The starting design was a helical minibinder of 93 residues, modelled against a rhodanese domain-containing protein from Azoarcus.

Target sequence: MDDAIAAVLGRAQGRAREGAYGYCGSLTPAEAWAVMEARPQAKLVDIRAWQECALVGHVPGAFEIEFRRFPDWTPAPEFVAEVSARLARGDLILLLGRTTGRADEAGRVLAGEGFRQVYIVLEGFEGEADAEGRRIVNGWRQAGLPWYQT

Starting binder sequence: RKYLESGLSEDLSQKEFIKDLVYFNLDQIVKASKNKEEAAKLFEEKYEKIIEVLKEVDDSPEILVELKNRIQEKKPDDPTVDLIDYIIQRLKQ

Modelled complex:
């Protein structure tokens, strides 16, 4: 069981080495969920705007800390301070965006601030749009992982 | 990798975000409802929050017209169109 999660994290790290991410790795949504189930100390940080959480959906247990603010999508100046106030530099951190873009960006920011175990969740919460603009191709929600609306 | 490079651009489109957000919520309401009464109840529960978010962007009514037109081109009888019209009317007040 612990060997299986080590393999998952190893694959995630391999992706980062191949892509030169600047942070530890990337995990598919299913891999991220498996890590969270096996490692209760893992911290899922949902970096989407509050509007996305409120009107699209939440992941149970996630820390909701905006990286970029809707509508202009400017970087939230307090992002690192909020992460630092709630999480330790050595924590296993999984970053969840809408897709991968903001998570990749935030991962580089946190790694540059001394966070040592940062991974992103590939595909994000909603995943890619199909040809008709629908968000049903991939992502946390499409993978059938736990989420809720308020 | 494609996810890392292309996702940022799509992720940060103000216009596409609004279209996706609105359609997702309205389509979900329609599909979760057994009848018009349930749809109206669910719509009322989310309506003010949707309006609150859309008012952060001045051209939301025009963006929603684009969404409506796209829906009608692909599915002329899509029941979300009437709900979009209600939202557009509220935004113009």
């Amino acid at each position: 069981m612990d060997d299986a999660i080590a393999a998952v994290l190893g694959r995630a790290q391999g992706r980062a080495r191949e892509g030169a991410y600047g942070y530890c790795g990337s995990l598919t949504p299913a891999e991220a969920w498996a890590v969270m189930e096996a490692r209760p100390q893992a911290k899922l940080v949902d970096i989407r705007a509050w509007q996305e959480c409120a009107l699209v959906g939440h992941v149970p247990g996630a820390f909701e800390i905006e990286f970029r603010r809707f509508p202009d999508w400017t970087p939230a100046p307090e992002f690192v301070a909020e992460v630092s106030a709630r999480l330790a530099r050595g924590d296993l951190i999984l970053l969840l965006g809408r897709t991968t873009g903001r998570a990749d960006e935030a991962g580089r920011v946190l790694a540059g601030e001394g966070f040592r175990q940062v991974y992103i969740v590939l595909e994000g919460f909603e995943g890619e749009a199909d040809a008709e603009g629908r968000r049903i191709v991939n992502g946390w929600r499409q993978a059938g992982l736990p989420w809720y609306q308020t | 990798r494609k996810y890392l490079e292309s996702g940022l651009s799509e992720d940060l489109s103000q216009k596409e975000f609004i279209k996706d957000l609105v359609y997702f919520n309205l389509d979900q309401i329609v599909k979760a409802s057994k009848n018009k009464e349930e749809a109206a109840k669910l719509f009322e529960e989310k309506y003010e929050k949707i309006i609150e978010v859309l008012k952060e962007v001045d051209d939301s009514p025009e963006i929603l017209v684009e969404l409506k037109n796209r829906i009608q081109e692909k599915k002329p009888d899509d029941p979300t169109v009437d709900l979009i019209d209600y939202i557009i009317q509220r935004l113009k007040q």

The binder's first helix lay along target residues Arg98 to Arg102. Its second and third helices covered a hydrophobic patch formed by target Leu55, Val56, Phe70 and Trp73, while its fourth reached target Glu132. All structures and effects described here were computed from models of the interface, not measured.

The first step combined Asp11Ala and Phe24Glu in the binder. Asp11 had formed a salt bridge with target Arg102, and Phe24 had rested on target Val56 and Arg141. The pair was predicted to diminish binding sharply. The binder shifted, Ala11 touched only target Trp73, and Glu24 paired with target Arg141 but sat near the like-charged Glu126. The lost salt bridge and the lost aromatic packing may both have mattered.

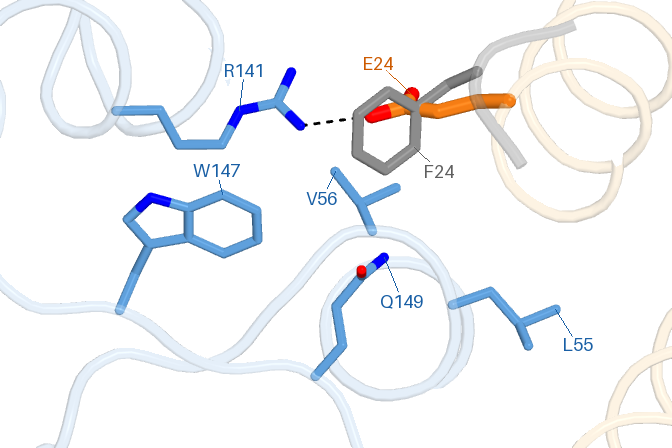
Phe24Glu near target Val56 and Arg141, with the old side chain gray, the new one orange and target residues blue. The close-ups each come from a single predicted structure, whose polar contacts are dashed; the discussion ignores those that don't recur across predictions.

Val53Phe changed a third-helix residue nestled against target Gln51, Leu55 and Phe70. It was predicted to be very harmful. The ring kept the latter two contacts but lost Gln51, and binder Gln14 lost its hydrogen bond to target Pro71, suggesting that the extra bulk disturbed the fit.

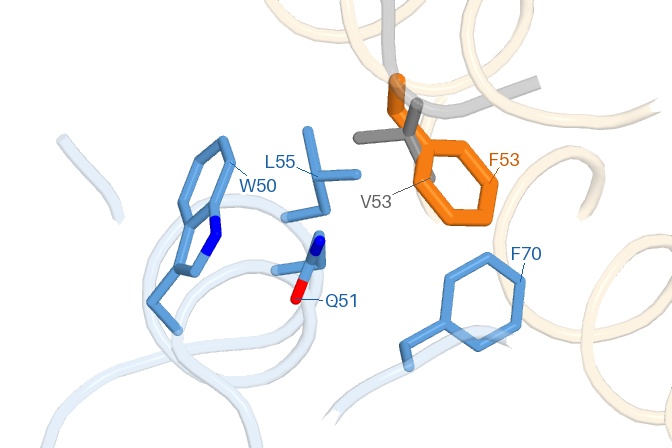
Val53Phe beside target Gln51, Leu55 and Phe70.

Val53Asn placed an amide at the same site and was predicted to weaken binding. Asn53 touched only target Gln51, probably because a polar group suited Leu55 and Phe70 poorly.

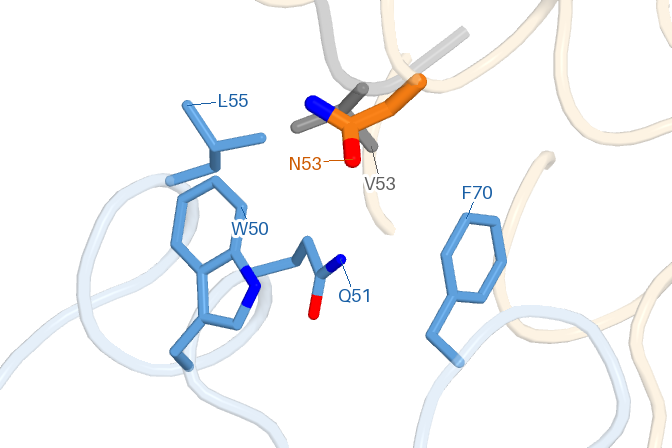
Val53Asn with target Gln51, Leu55 and Phe70.

Gln14Ile replaced a second-helix residue that hydrogen-bonded to the backbone of target Pro71. The change was predicted to be deleterious. Isoleucine still lay against the proline but could not donate that bond, a likely source of the cost.

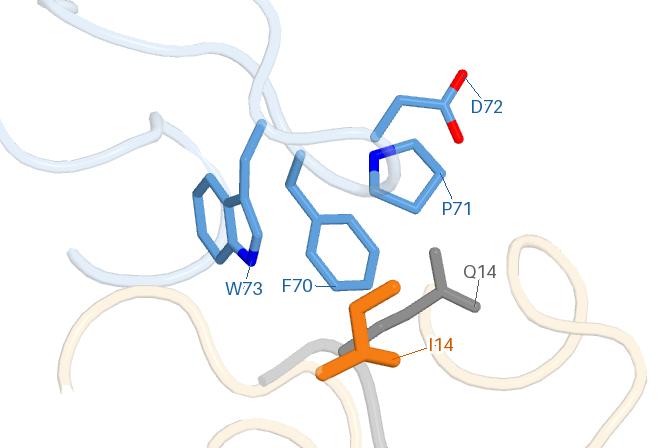
Gln14Ile beside target Phe70 to Trp73.

The next step joined Phe24Tyr, at the contact with target Val56 and Arg141, to Val53Ile, at the contact with target Gln51, Leu55 and Phe70. Together they were predicted to diminish binding. Both kept their partners, Tyr24 added a hydrogen bond to target Arg141, and Ile53 reached target Trp50, so the contacts did not explain the result.

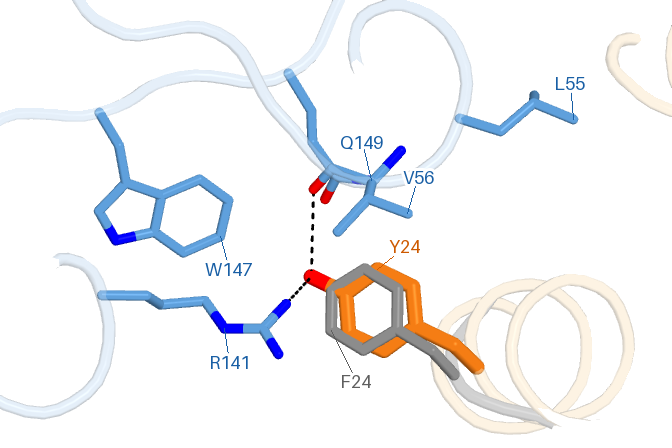
Phe24Tyr near target Val56 and Arg141.

Arg1Gln was paired with Lys49Glu. The terminal Arg1 had only grazed target Tyr21, and Lys49, in the third helix, had leaned on target Leu55. The combination was predicted to be neutral and was not kept. Gln1 found no lasting partner, while Glu49 still met the leucine, perhaps through the carbon stem common to both side chains.

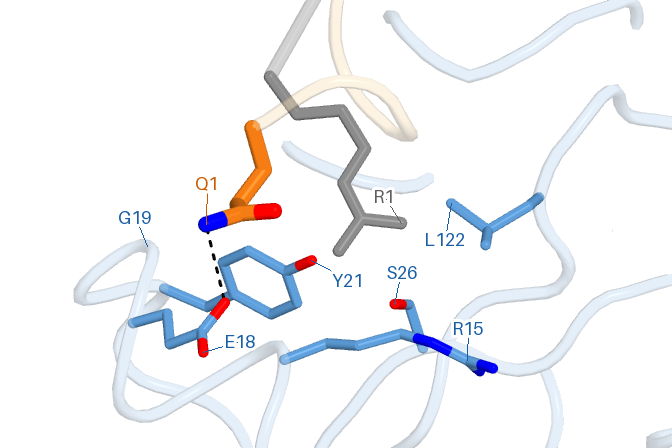
Arg1Gln with target Tyr21 and Leu122.

Asp11Glu lengthened the first-helix acid that lay against target Arg98 and paired with Arg102. It was predicted to be harmless but brought no gain, so aspartate stayed. Glu11 kept the salt bridge and added hydrogen bonds along the target loop, while binder Gly7 lost its bond to target Thr99. Retaining the charge may have been what counted.

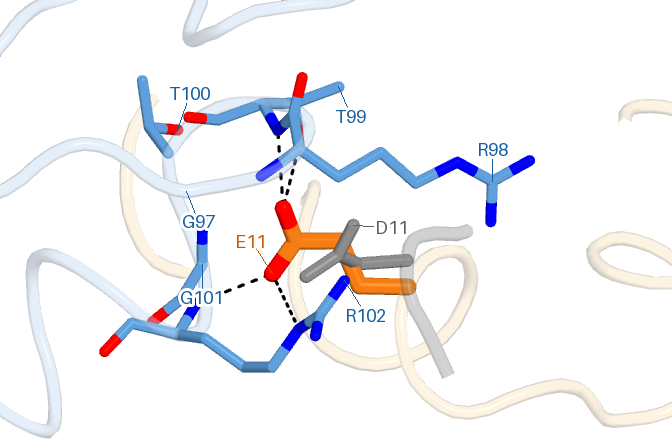
Asp11Glu along target Gly97 to Arg102.

Phe17Tyr added a hydroxyl to a second-helix ring seated among target Glu52, Phe70 and Trp73. This was predicted to weaken binding greatly. Tyr17 hydrogen-bonded to target Glu52 and Glu126 but left Phe70, and binder Leu12 lost its hold on target Arg68 and Arg102. Satisfying the hydroxyl apparently came at the expense of packing.

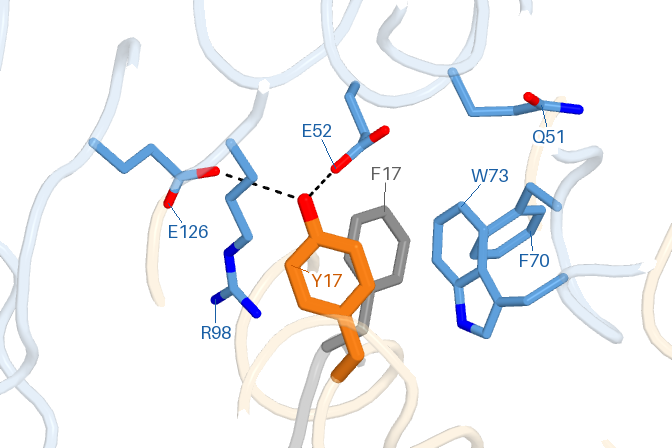
Phe17Tyr among target Glu52, Phe70, Trp73 and Glu126.

Asn25Pro and Lys74Tyr came together. Asn25, in the second helix, had hydrogen-bonded to the backbone of target Leu55, and Lys74, in the fourth, had touched target Glu132. The pair was predicted to boost binding and became the best design so far. Pro25 sat against the leucine, and Tyr74 spanned target Glu132 and Arg134. Broader packing may have helped, although neither change was tested alone.

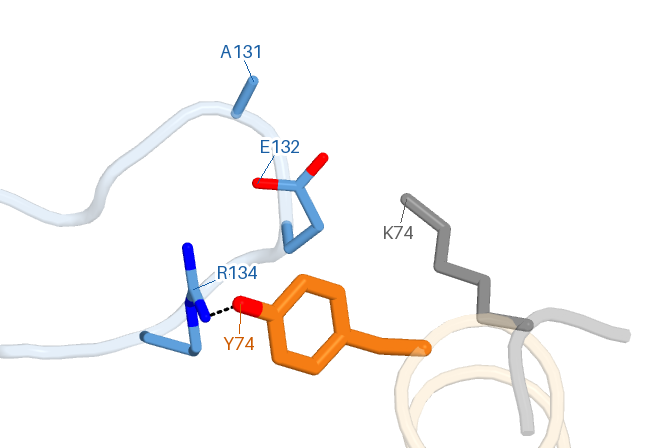
Lys74Tyr beside target Glu132 and Arg134.

On this new background, Arg1Leu altered a residue with no stable partner, and Ile50Val shortened a third-helix contact with target Leu55. The step was predicted to be strongly deleterious. Leu1 stayed free and Val50 still touched the leucine, but binder Phe24 lost contact with target Val56 and Glu126. Looser packing around the patch was possible, though the two effects could not be separated.

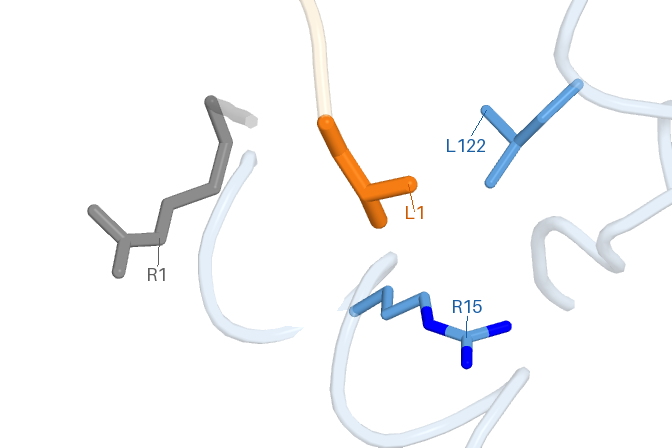
Arg1Leu near target Arg15 and Leu122, with the old binder laid onto the new pose.

Gln14Asn shortened the side chain bonded to the backbone of target Pro71, and was predicted to be harmful. Asn14 kept that bond and added one to target Trp73, but binder Ile18 lost target Phe70, and binder Leu21 lost target Gln51 and Glu52. The shorter reach may have pulled the helix out of position.

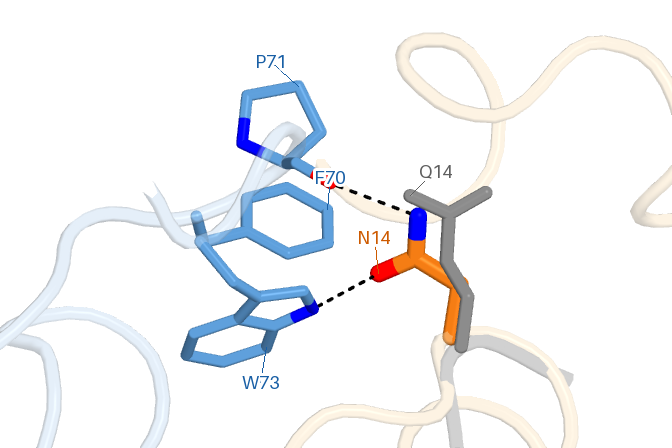
Gln14Asn with target Phe70, Pro71 and Trp73.

Glu16Tyr changed a second-helix residue that met target Arg98 only through a backbone hydrogen bond. It was predicted to diminish binding substantially. The bond survived, but binder Leu21 again lost target Gln51 and Glu52. Removing an acid near target Arg98 and Arg135 may have been costly even without a direct salt bridge.

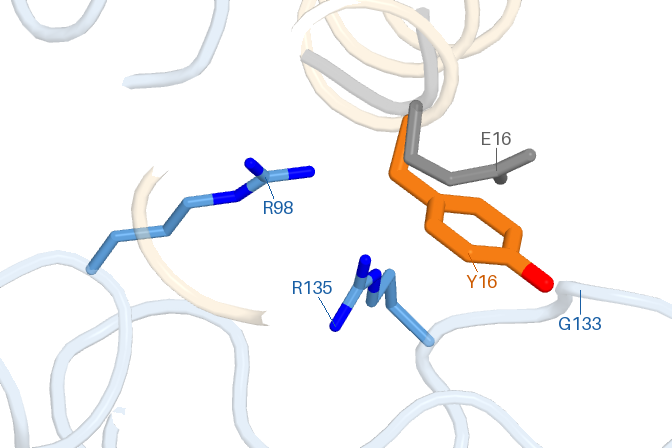
Glu16Tyr near target Arg98 and Arg135.

Arg1Lys exchanged one basic residue for another at the free terminus. The change was predicted to weaken binding. Lys1 made no lasting contact either, leaving no clear explanation, although binder Leu4 and Tyr74 slipped off target Thr100 and Glu132, respectively.

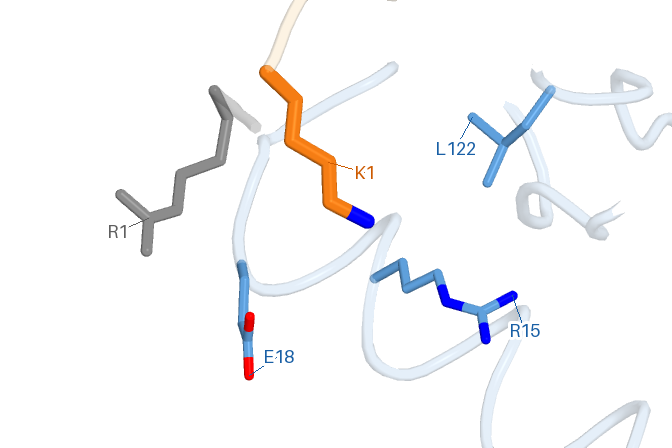
Arg1Lys with target Arg15, Glu18 and Leu122.

Asp20Asn and Leu21Gln altered neighbors in the second helix. Asp20 had formed salt bridges with target Arg98 and Arg135, and Leu21 had pressed on target Gln51, Glu52 and Leu55. The pair was predicted to be highly deleterious. Asn20 merely brushed target Gly133 and Arg135, while Gln21 lay against target Leu55 and Val56. Either the lost charge or a polar group on the hydrophobic patch could have been responsible.

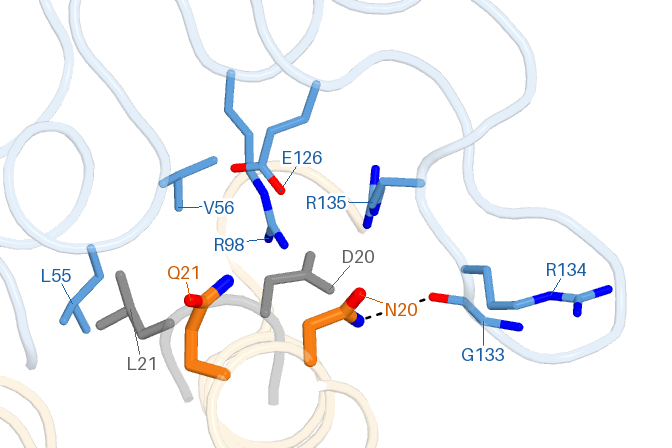
Asp20Asn and Leu21Gln near target Leu55, Val56, Arg98 and Arg135.

Asp27Glu extended a second-helix residue that had no consistent contact with the target. It was predicted to strengthen binding and was carried forward in the best design so far. Glu27 formed a salt bridge with target Arg141, which the extra methylene presumably brought within reach.

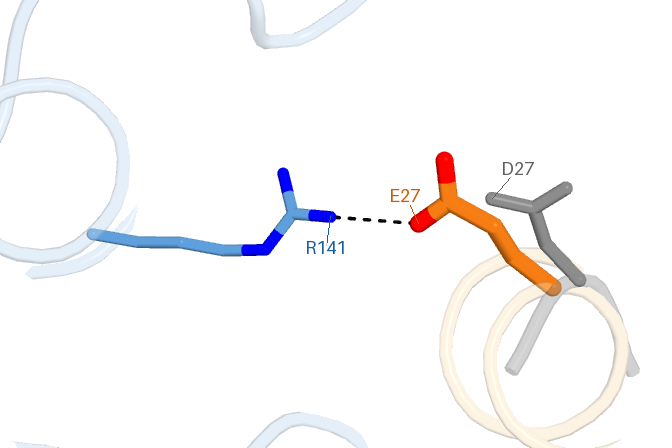
Asp27Glu beside target Arg141.

Glu16Gly removed the side chain from the residue whose backbone bonded to target Arg98. This was predicted to be very harmful. The backbone bond again persisted, while binder Gln14 lost its bond to target Trp73. As with tyrosine, the missing charge was a plausible cause, and glycine may also have loosened the helix.

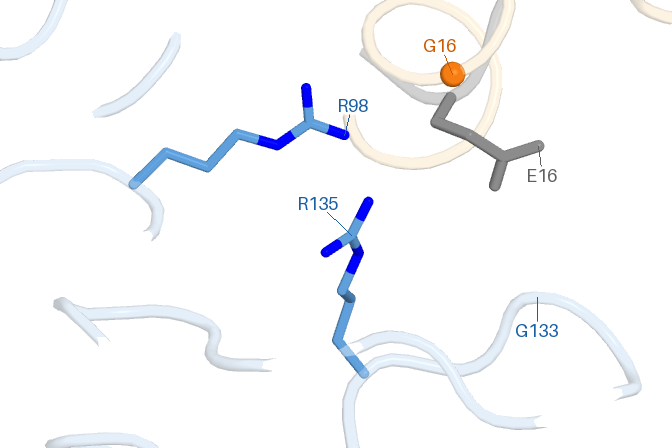
Glu16Gly near target Arg98 and Arg135.

Gln14Asn was then combined with Ile51Leu. Gln14 by now touched target Phe70 and hydrogen-bonded to Pro71 and Trp73, whereas binder Ile51, in the third helix, had no regular target partner. The step was predicted to diminish binding. Asn14 kept all those contacts and Leu51 gained none, so the cause was not evident, though the result matched that of Gln14Asn alone.

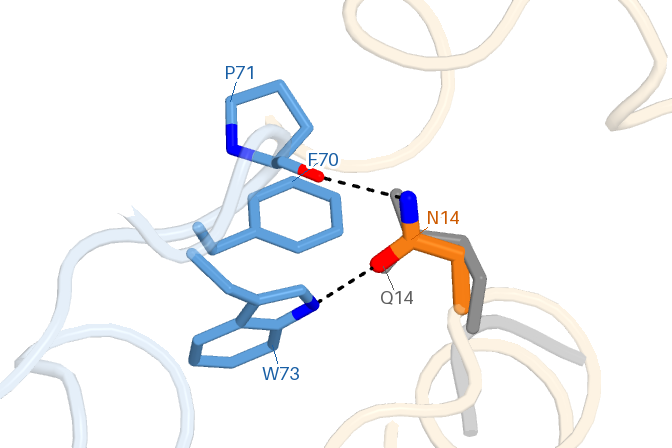
Gln14Asn beside target Phe70, Pro71 and Trp73.

Another step paired Gln14Asn, at the same contacts, with Gln28Glu, where the second-helix glutamine had rested on target Trp147 and Gln149. These changes were predicted to weaken binding severely. Asn14 kept its hydrogen bonds but left target Phe70, and Glu28 disengaged. The larger penalty than in the other Asn14 designs suggested that a charge at position 28 added to the cost.

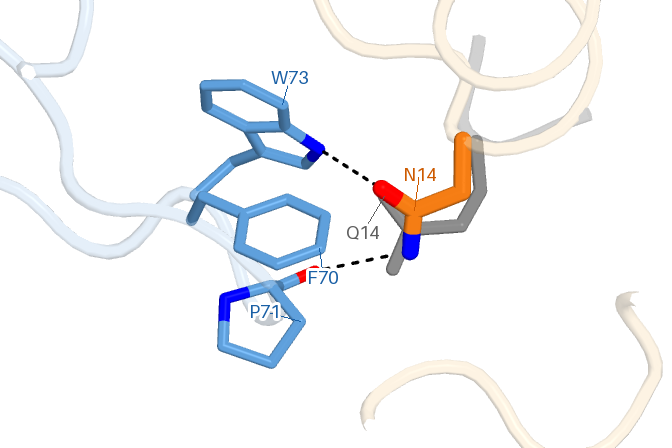
Gln14Asn with target Phe70, Pro71 and Trp73.

The best design overall carried Asn25Pro, Asp27Glu and Lys74Tyr. It was predicted to bind much more strongly than the starting design, with a confidently modelled interface.

Final binder sequence: RKYLESGLSEDLSQKEFIKDLVYFPLEQIVKASKNKEEAAKLFEEKYEKIIEVLKEVDDSPEILVELKNRIQEYKPDDPTVDLIDYIIQRLKQ

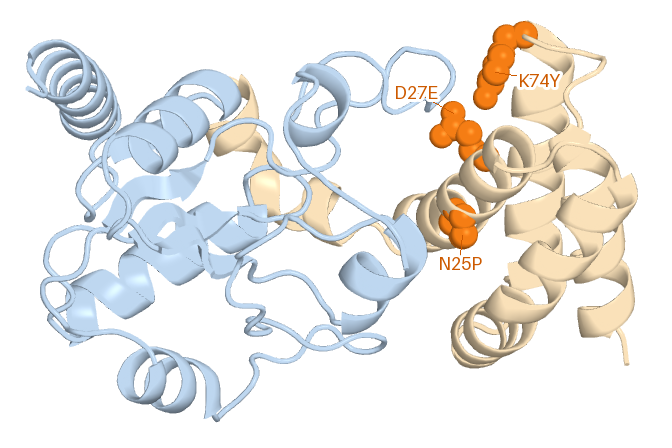
The final complex, with the target pale blue, the binder pale orange and side chains that differ from the start shown as orange spheres.

The predictions favored a closely fitted nonpolar core against target Leu55, Val56, Phe70 and Trp73. In the binder, this meant phenylalanine at 17 and a small hydrophobic valine at 53, with Leu12, Leu21, Phe24 and Ile50 also carrying the interface. Around the core they favored acids near the target's arginines: aspartate or glutamate at 11 for Arg102, Glu16 and Asp20 near Arg98 and Arg135, and the longer glutamate at 27 for Arg141. Glutamine was preferred at binder position 14, where it bonded to target Pro71 and Trp73, and Pro25 and Tyr74 were favored as a pair.

The models argued against a hydroxyl on binder residue 17, an aromatic or polar residue at 53, isoleucine or asparagine at 14, and tyrosine or glycine at 16. Designs lacking the acid at 11 or 20, or adding one at 24 or 28, also fared poorly, though only in combined changes. Extra hydrogen bonds did not by themselves improve predicted binding, especially where existing packing was lost.